# Nanobody variants against ribosomal protein bL21

Target, large ribosomal subunit protein bL21 (Terrabacteria group): MYAVVRSGTRSYRVEEGATITVDRRAGDAGETVILDQVLLFADGVRVRAGTPFVTDAIVTAQIVGHGRGPKIRVFKYKNKTRSRKTRGHRQDETTLRITKIEA

Starting binder, a 120-residue nanobody: EVQLVESGGGLVKPGGSLRLSCAASGFTGTIEFMAWFRQAPGKEREFVSAIDLGGKPNYADSVKGRFTISRDNAKNSLYLQMNSLRAEDTAVYYCAALIEFPGGDWDLYWGQGTLVTVSS

Computed backbone of the complex, before any changes:
């Protein structure tokens, strides 16, 4: 059983008990958060897909903590000409433990 | 840009057969699974069948034993063999693909649909 959930600008494939790292969200460690932007739910028998979100699907998570990610490279494209630049960037992140998937 | 293109729909008599195809293009990444959904007039889009990257199929109860899903990973193509068609199978059939992009982002894409009509 898994779901695909959107958090911020990215989507994540999650199972109950998994840990994911998402863009920084408000809240303290131990706090429960709801991820209700569910694109897909699959339980090995049925697949539900959203247009864009699956109706009444809810993913519950607990905040494990916050931090900053590793430095990453940022590639920029301008005026249909590829322009490659390397620069250091660290994204503020939240670590979540998935506690329940309901669909 | 990601494109899913379905084909193979048409008019068929009850008990007949059709084969649907869907070709995926315009992306870099891995298609985690592909699926068929269908939508009859006035109804919500419902799951028909899915097949994962390893070729493991999954079917809605209403189509088990009549429909066979397959995929060709080298061509990024999805197929649905529909046998013993019934009037209740009449719908627009949509191809869907769940794609993992480099960097771990995921998204679900839909085709435009192909009409299947089962009528005497």
């Amino acid at each position: 059983m898994y779901a695909v959930v959107r958090s911020g600008t990215r989507s994540y494939r999650v199972e109950e008990g998994a840990t994911i790292t998402v863009d920084r969200r408000a809240g303290d460690a131990g706090e429960t958060v709801i991820l209700d932007q569910v694109l897909l739910f699959a339980d090995g028998v049925r697949v539900r897909a959203g247009t864009p979100f699956v109706t009444d699907a809810i993913v519950t998570a607990q905040i494990v903590g916050h931090g900053r990610g590793p430095k990453i490279r940022v590639f920029k494209y301008k005026n249909k000409t590829r322009s490659r630049k390397t620069r250091g960037h660290r994204q503020d992140e939240t670590t979540l433990r998935i506690t329940k998937i309901e669909a | 840009e990601v494109q899913l293109v379905e084909s193979g729909g048409g008019l068929v008599k009850p008990g007949g057969s059709l084969r649907l195809s869907c070709a995926a293009s315009g992306f870099t990444g891995t298609i985690e699974f592909m699926a068929w959904f269908r939508q009859a007039p006035g109804k919500e889009r419902e799951f028909v069948s899915a097949i994962d990257l390893g070729g493991k199929p999954n079917y809605a109860d209403s189509v088990k034993g009549r429909f066979t899903i397959s995929r060709d990973n080298a061509k990024n193509s999805l197929y649905l063999q529909m046998n013993s068609l019934r009037a209740e199978d009449t719908a627009v059939y949509y191809c869907a693909a769940l794609i993992e992009f480099p960097g771990g982002d995921w998204d679900l894409y839909w085709g435009q649909g192909t009409l299947v009509t089962v009528s005497s």

The site was a patch of target strands and adjoining loops, with a hydrophobic part (V4, L40, V47, A49) and an arginine-rich stretch from R6 to R13. Binder F33, F37, F47, L98, L108 and W110 covered the hydrophobic part. The binder's CDR3 loop ran along the basic stretch, while N58 in CDR2 met target V45. Numbering is sequential along each chain and follows no antibody scheme.

All structures and outcomes here were computed, and none was measured. Each design was made from, and compared with, the running best, initially the starting binder.

## 1. G103M

With G103M, the binder was predicted to bind about as well as before. The backbone of this CDR3 glycine had hydrogen-bonded to target R10. Methionine found no lasting partner, and binder D105 also lost its bond to the target S11 backbone. The contacts did not explain why these losses cost so little. The edit was not kept.

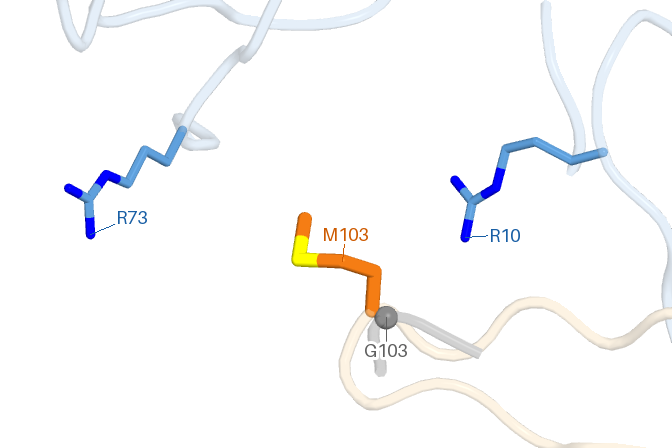
G103M near target R10 and R73, with the old residue in gray, the new one in orange and the target's residues in blue. Here and below, any dashes link polar atoms that lie close in one sampled model; the description keeps to bonds found in a majority of the models.

## 2. D105S

With D105S in place, modelled binding stayed about the same. The CDR3 aspartate had rested against target R10 and hydrogen-bonded to the target S11 backbone, whereas the shorter serine only grazed both. Those contacts apparently contributed little in this setting, and the starting binder remained the running best.

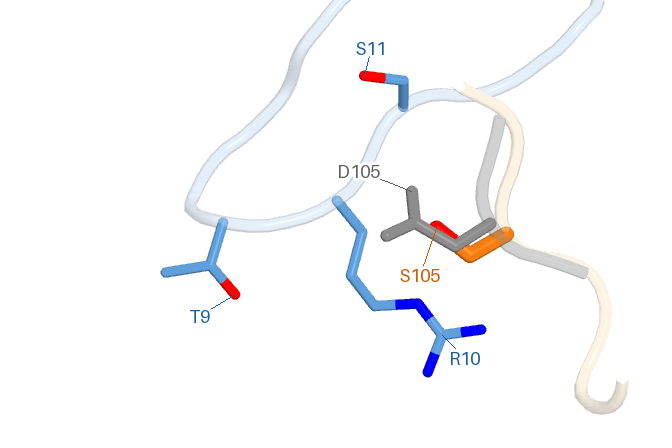
D105S beside target T9, R10 and S11.

## 3. L98V

L98V made the binder's predicted binding worse. This CDR3 leucine had sat against target V4, and with valine the binder could not be placed reliably. Valine is also hydrophobic, but it is shorter and branches closer to the backbone, so it may have lacked the reach. Leucine stayed.

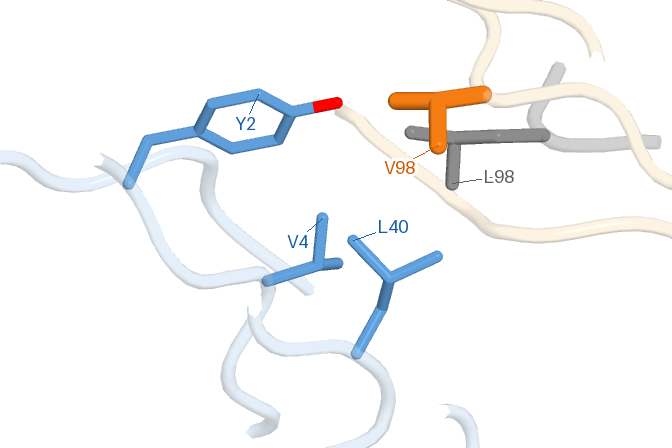
L98V with target Y2, V4 and L40.

## 4. W106Q

For W106Q, the computed call was far worse. The CDR3 tryptophan had lain against target Y12 and R13, and the variant had no dependable binding arrangement. An indole offers a broad face to aromatic rings and arginine side chains, which a slim, polar glutamine probably could not replace. The edit was dropped.

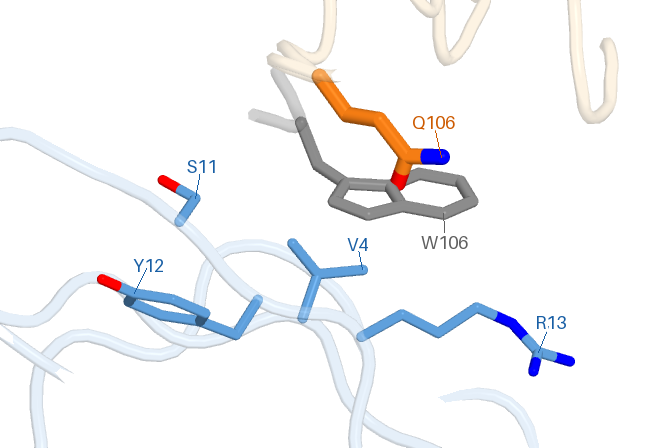
W106Q laid onto the earlier design's pose, with target V4, S11, Y12 and R13.

## 5. W106Q+D107Q

Take W106Q+D107Q next: the pair badly hurt predicted binding. Besides removing the ring from target Y12 and R13, it neutralized the CDR3 aspartate that had formed a salt bridge with target R6. The binder's placement was again uncertain. Since W106Q alone had already been very damaging, this said little about D107. Neither edit was kept.

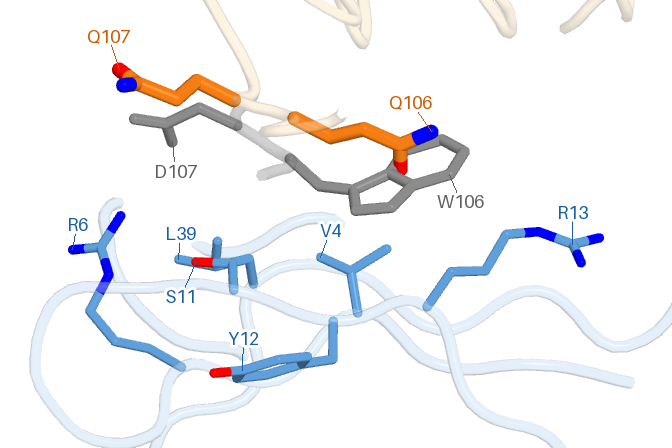
W106Q+D107Q overlaid on the earlier pose, among target residues including R6, Y12 and R13.

## 6. N58Q

N58Q was predicted to stabilize the complex. In CDR2, asparagine had touched target V45 and hydrogen-bonded to its backbone. Glutamine, one methylene longer, bonded to the backbone of target G44 instead. The extra reach plausibly suited this loop, even though binder L108 lost contact with target L40. This design became the running best.

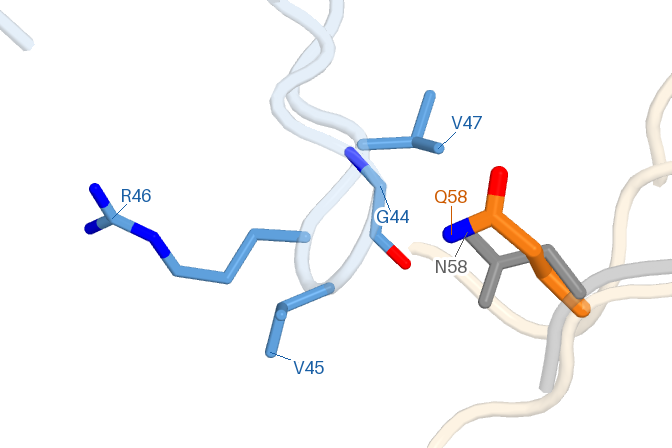
N58Q alongside target G44, V45, R46 and V47.

## 7. L98D

When the binder took on L98D, the result was a large loss of predicted binding. Leucine's contact with target V4 gave way to a complex too uncertain to interpret. Burying a carboxylate against a hydrophobic strand means stripping away its water, which may be why aspartate fared so poorly. Leucine was retained.

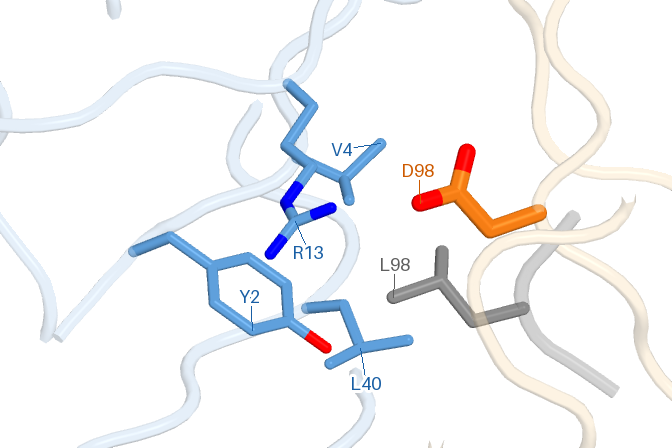
L98D near target Y2, V4, R13 and L40.

## 8. F33Y

With F33Y in place, the binder was expected to bind far worse. This CDR1 phenylalanine had nestled against target L40 and V47, and the tyrosine variant settled into no trustworthy pose. Tyrosine adds only a hydroxyl, suggesting little room, or no polar partner, at the tip of the ring. The edit was discarded.

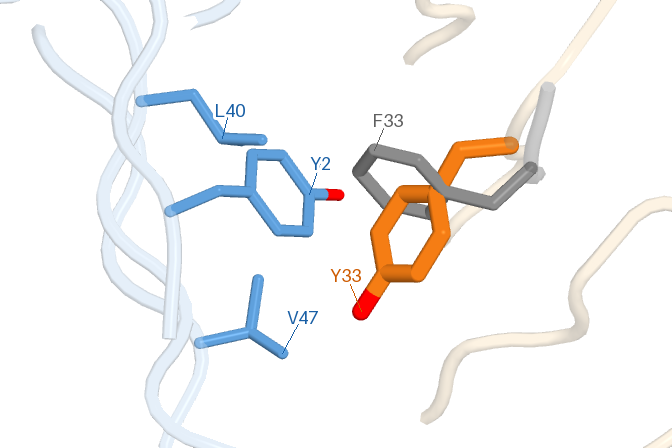
F33Y with target Y2, L40 and V47.

## 9. Q58I+G103D

Q58I+G103D made the binder's modelled binding better. Isoleucine traded glutamine's hydrogen bond for close packing against target G44 and V45. Aspartate kept the backbone bond from position 103 to target R10 and added a salt bridge to that arginine. Elsewhere, binder W106 gained packing against target S11, and binder W110 a hydrogen bond to the target G50 backbone.

Both edits made chemical sense, but this comparison could not divide the credit. Both were carried forward in the new running best.

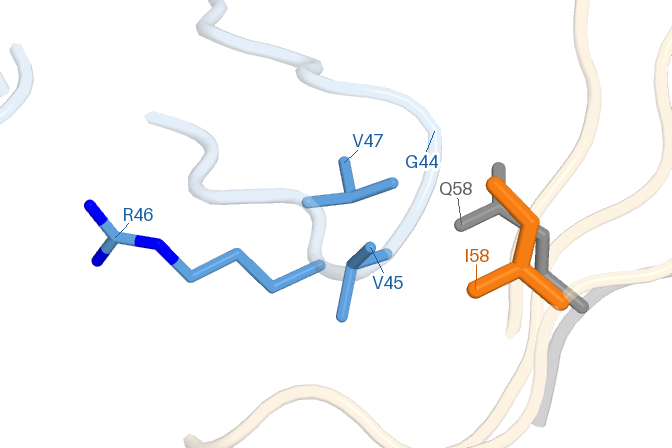
The Q58I edit beside target G44, V45, R46 and V47.

## 10. G104Y

For G104Y, the prediction was weaker binding. The CDR3 glycine had only brushed target R10 and S11, and tyrosine did no more than brush target S11 and Y12. Meanwhile, binder D103 lost its salt bridge to target R10. Glycine's flexibility may have helped the loop position its neighbor, and glycine stayed.

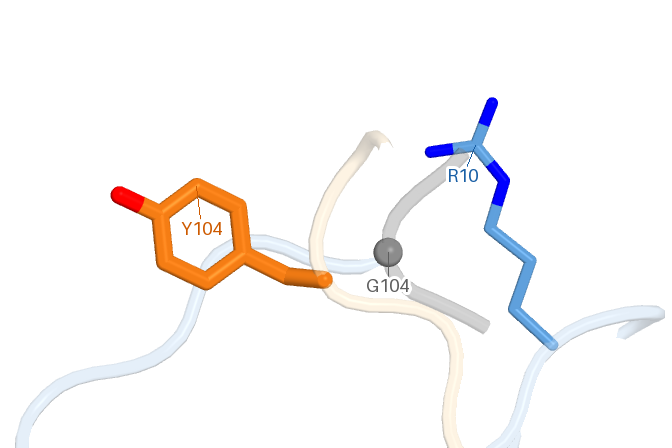
G104Y near target R10.

## 11. I58D

Now for I58D, which sharply hurt predicted binding. Isoleucine had covered target G44 and V45, while the aspartate variant could not be positioned with confidence. A short, charged side chain was probably a poor match for a valine and the loop's backbone carbonyls. The running best was unchanged.

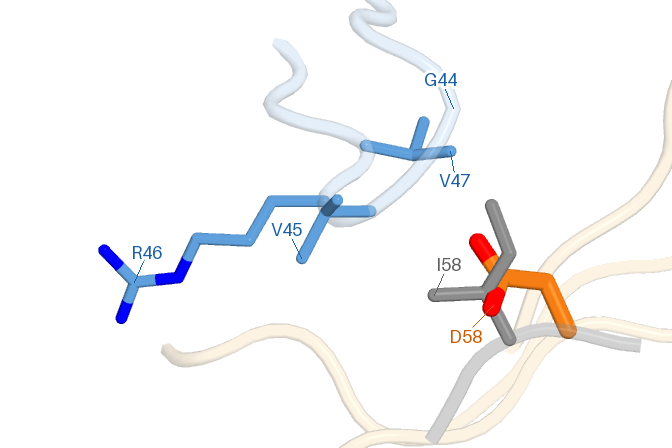
I58D with target residues G44 through V47.

## 12. F33Q+I58H

F33Q+I58H left the complex's predicted stability about unchanged. Glutamine at 33 gave up target L40, stayed against target V47 and hydrogen-bonded to target Y2. Histidine at 58 preserved the packing against target G44 and V45 and added a bond to the G44 backbone. Binder F47, A50 and L98 gained contacts with target R46, V47 and L40, respectively.

Polar residues were thus tolerated as a pair, although a gain from one could have hidden a loss from the other. Neither was carried forward.

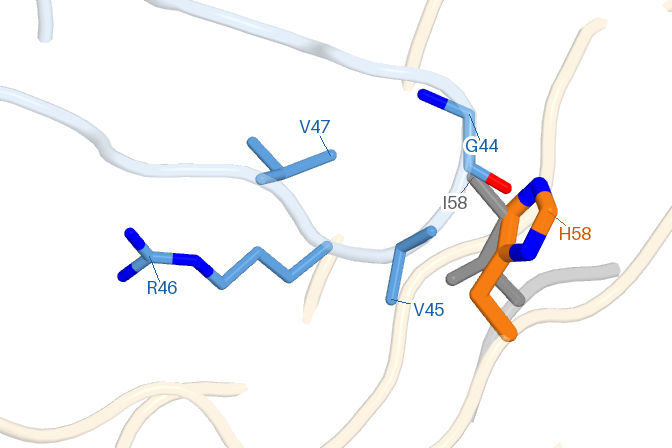
The I58H edit next to target G44, V45, R46 and V47.

## 13. D103M

Giving the binder D103M resulted in a loss of predicted binding. Both the salt bridge and the backbone bond to target R10 disappeared, and methionine made no persistent contact. Binder D105 lost its bond to target S11, W106 its packing there, and L108 its contact with target A49.

Methionine had tied with glycine in design 1 but fell behind aspartate here, which suggested that the negative charge was useful. D103 stayed.

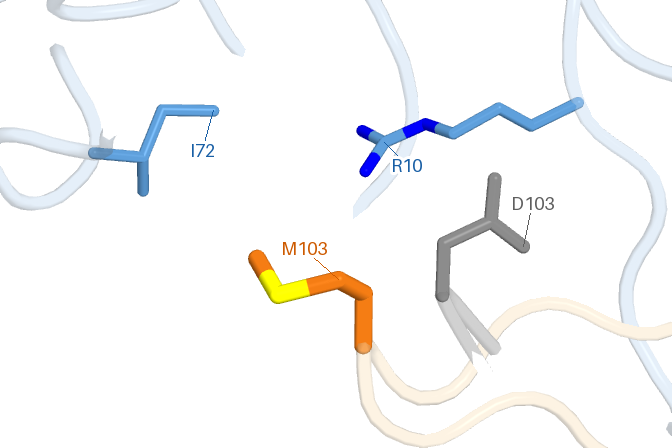
D103M near target R10 and I72.

## 14. W106H

With W106H in place, computed binding was worse. Tryptophan had spanned target S11, Y12 and R13, with a backbone hydrogen bond to S11. Histidine held on to R13 alone, and a new salt bridge from binder E32 to target R13 did not make up the difference. The smaller ring probably covered too little of the strand, and it was not kept.

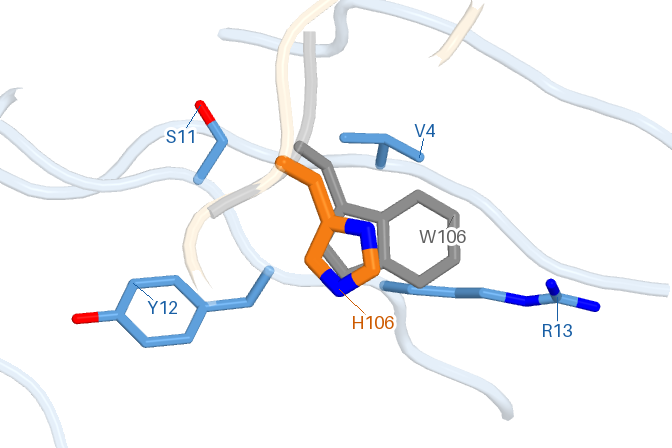
W106H with target V4, S11, Y12 and R13.

## 15. L98I+W106D

L98I+W106D made predicted binding far worse. The pair reshaped the side chain facing target V4 and removed the indole from target S11, Y12 and R13, leaving no credible pose. The other edits at 106 made W106D a likely contributor, despite the nearby arginine, but L98I was never tested alone. Both were dropped.

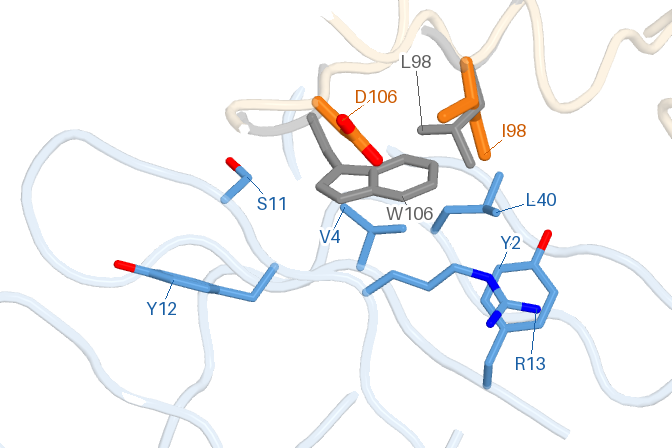
L98I+W106D laid onto the earlier pose, with target Y2, V4, S11, Y12, R13 and L40.

## 16. I58N+G104D

For I58N+G104D, the modelled verdict was far worse. Asparagine replaced isoleucine's packing at target G44 and V45 with glancing contacts to V45 and V47. Aspartate at 104 merely skimmed target S11 and formed no salt bridge.

Binder W106 gained a backbone-to-backbone bond with target S11 but lost its packing there. Binder L108 came off target A49, and binder W110 lost its bond to target G50. Either edit could have caused this loosening, and neither was kept.

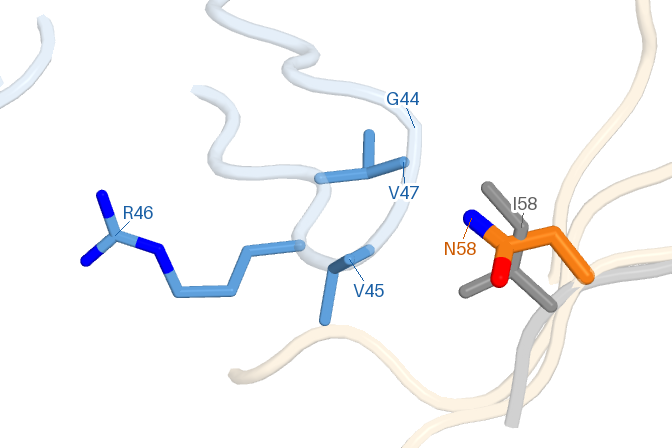
The I58N edit beside target residues G44 through V47.

## 17. I58S

Consider I58S, which greatly hurt predicted binding. Where isoleucine had pressed against target G44 and V45, serine scarcely reached V45. Serine is uncharged, so charge was unlikely to be the whole story behind I58D. The position seemed to need enough side chain to reach the loop. Isoleucine stayed.

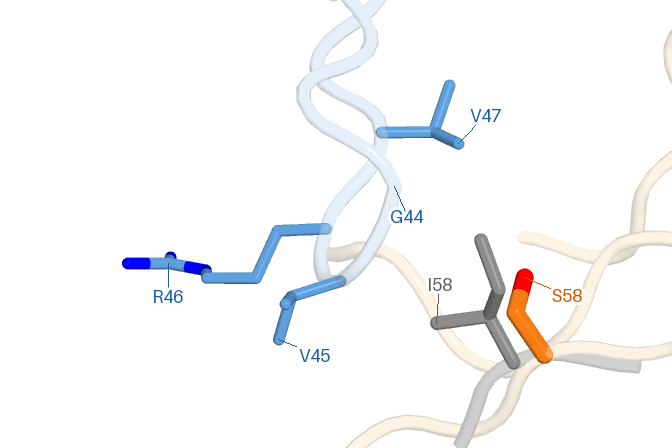
I58S with target G44, V45, R46 and V47.

## 18. F33L

F33L was predicted to stabilize the complex by a large margin. Leucine touched the same target residues as phenylalanine, L40 and V47, while binder F47 gained target R46 and binder L98 gained target L40.

Both gains had also appeared in the design containing F33Q. A smaller residue at 33 may have let its neighbors settle closer, which would also fit the poor showing of tyrosine. This design became the running best.

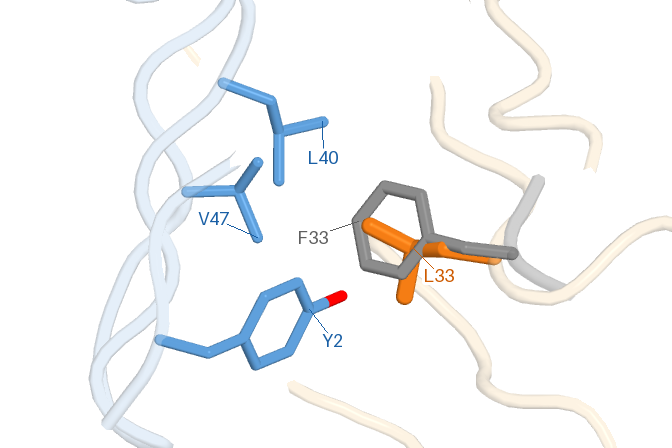
F33L with target Y2, L40 and V47.

## 19. F101Y+D107G

Adding F101Y+D107G resulted in essentially no change in predicted binding. Neither aromatic residue at CDR3 position 101 engaged the target consistently. Glycine at 107 gave up the salt bridge to target R6, and binder W106 lost its backbone bond to target S11. New packing of binder W106 against target V4 and binder L108 against target L39 may have compensated. The pair was not carried forward.

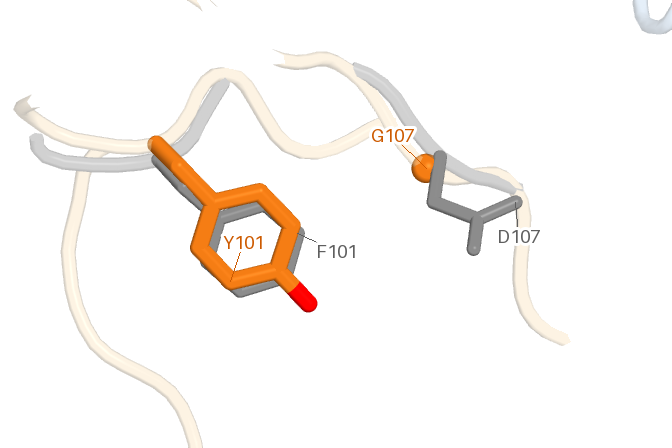
F101Y+D107G with the old binder laid onto the new pose and no target residue close enough to draw.

## What this target wants from a binder

The overall best was design 18, which differed from the start by F33L+N58I+G103D. It was predicted to bind far better than the starting binder, with a confidently modelled interface.

Its sequence: EVQLVESGGGLVKPGGSLRLSCAASGFTGTIELMAWFRQAPGKEREFVSAIDLGGKPIYADSVKGRFTISRDNAKNSLYLQMNSLRAEDTAVYYCAALIEFPDGDWDLYWGQGTLVTVSS

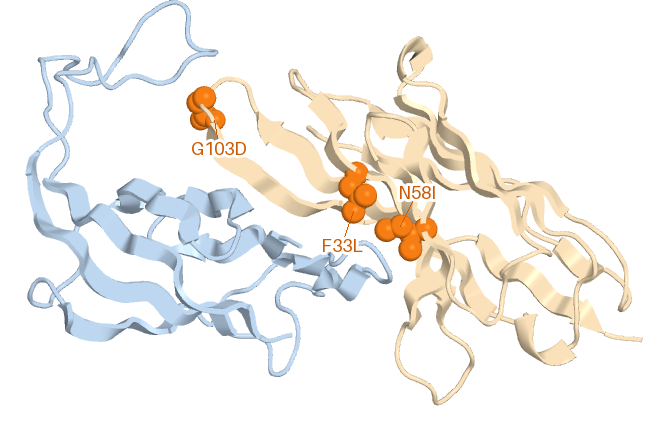
The whole final complex, with the target in pale blue, the binder in pale orange and the side chains that differ from the start as orange spheres.

On the hydrophobic patch, the predictions favored leucine at binder positions 33 and 98, together covering target V4, L40 and V47. Binder F37, F47, L108 and W110 extended that surface along target R46 to T51, though they were never varied. At binder position 58, they favored a side chain large enough to reach target G44. Isoleucine served in the best design, glutamine beat asparagine, and histidine was tolerated alongside F33Q.

Along the basic stretch, the predictions favored tryptophan at binder 106 across target S11 to R13, aspartate at 103 facing target R10, and glycine at 104. Not every acidic residue mattered equally: binder D105 could be replaced at little cost, as could D107 when paired with F101Y.

The binder changes that the predictions argued against were tyrosine at 33 or 104, short polar residues at 58, valine or aspartate at 98, methionine in place of D103, and a smaller side chain in place of W106.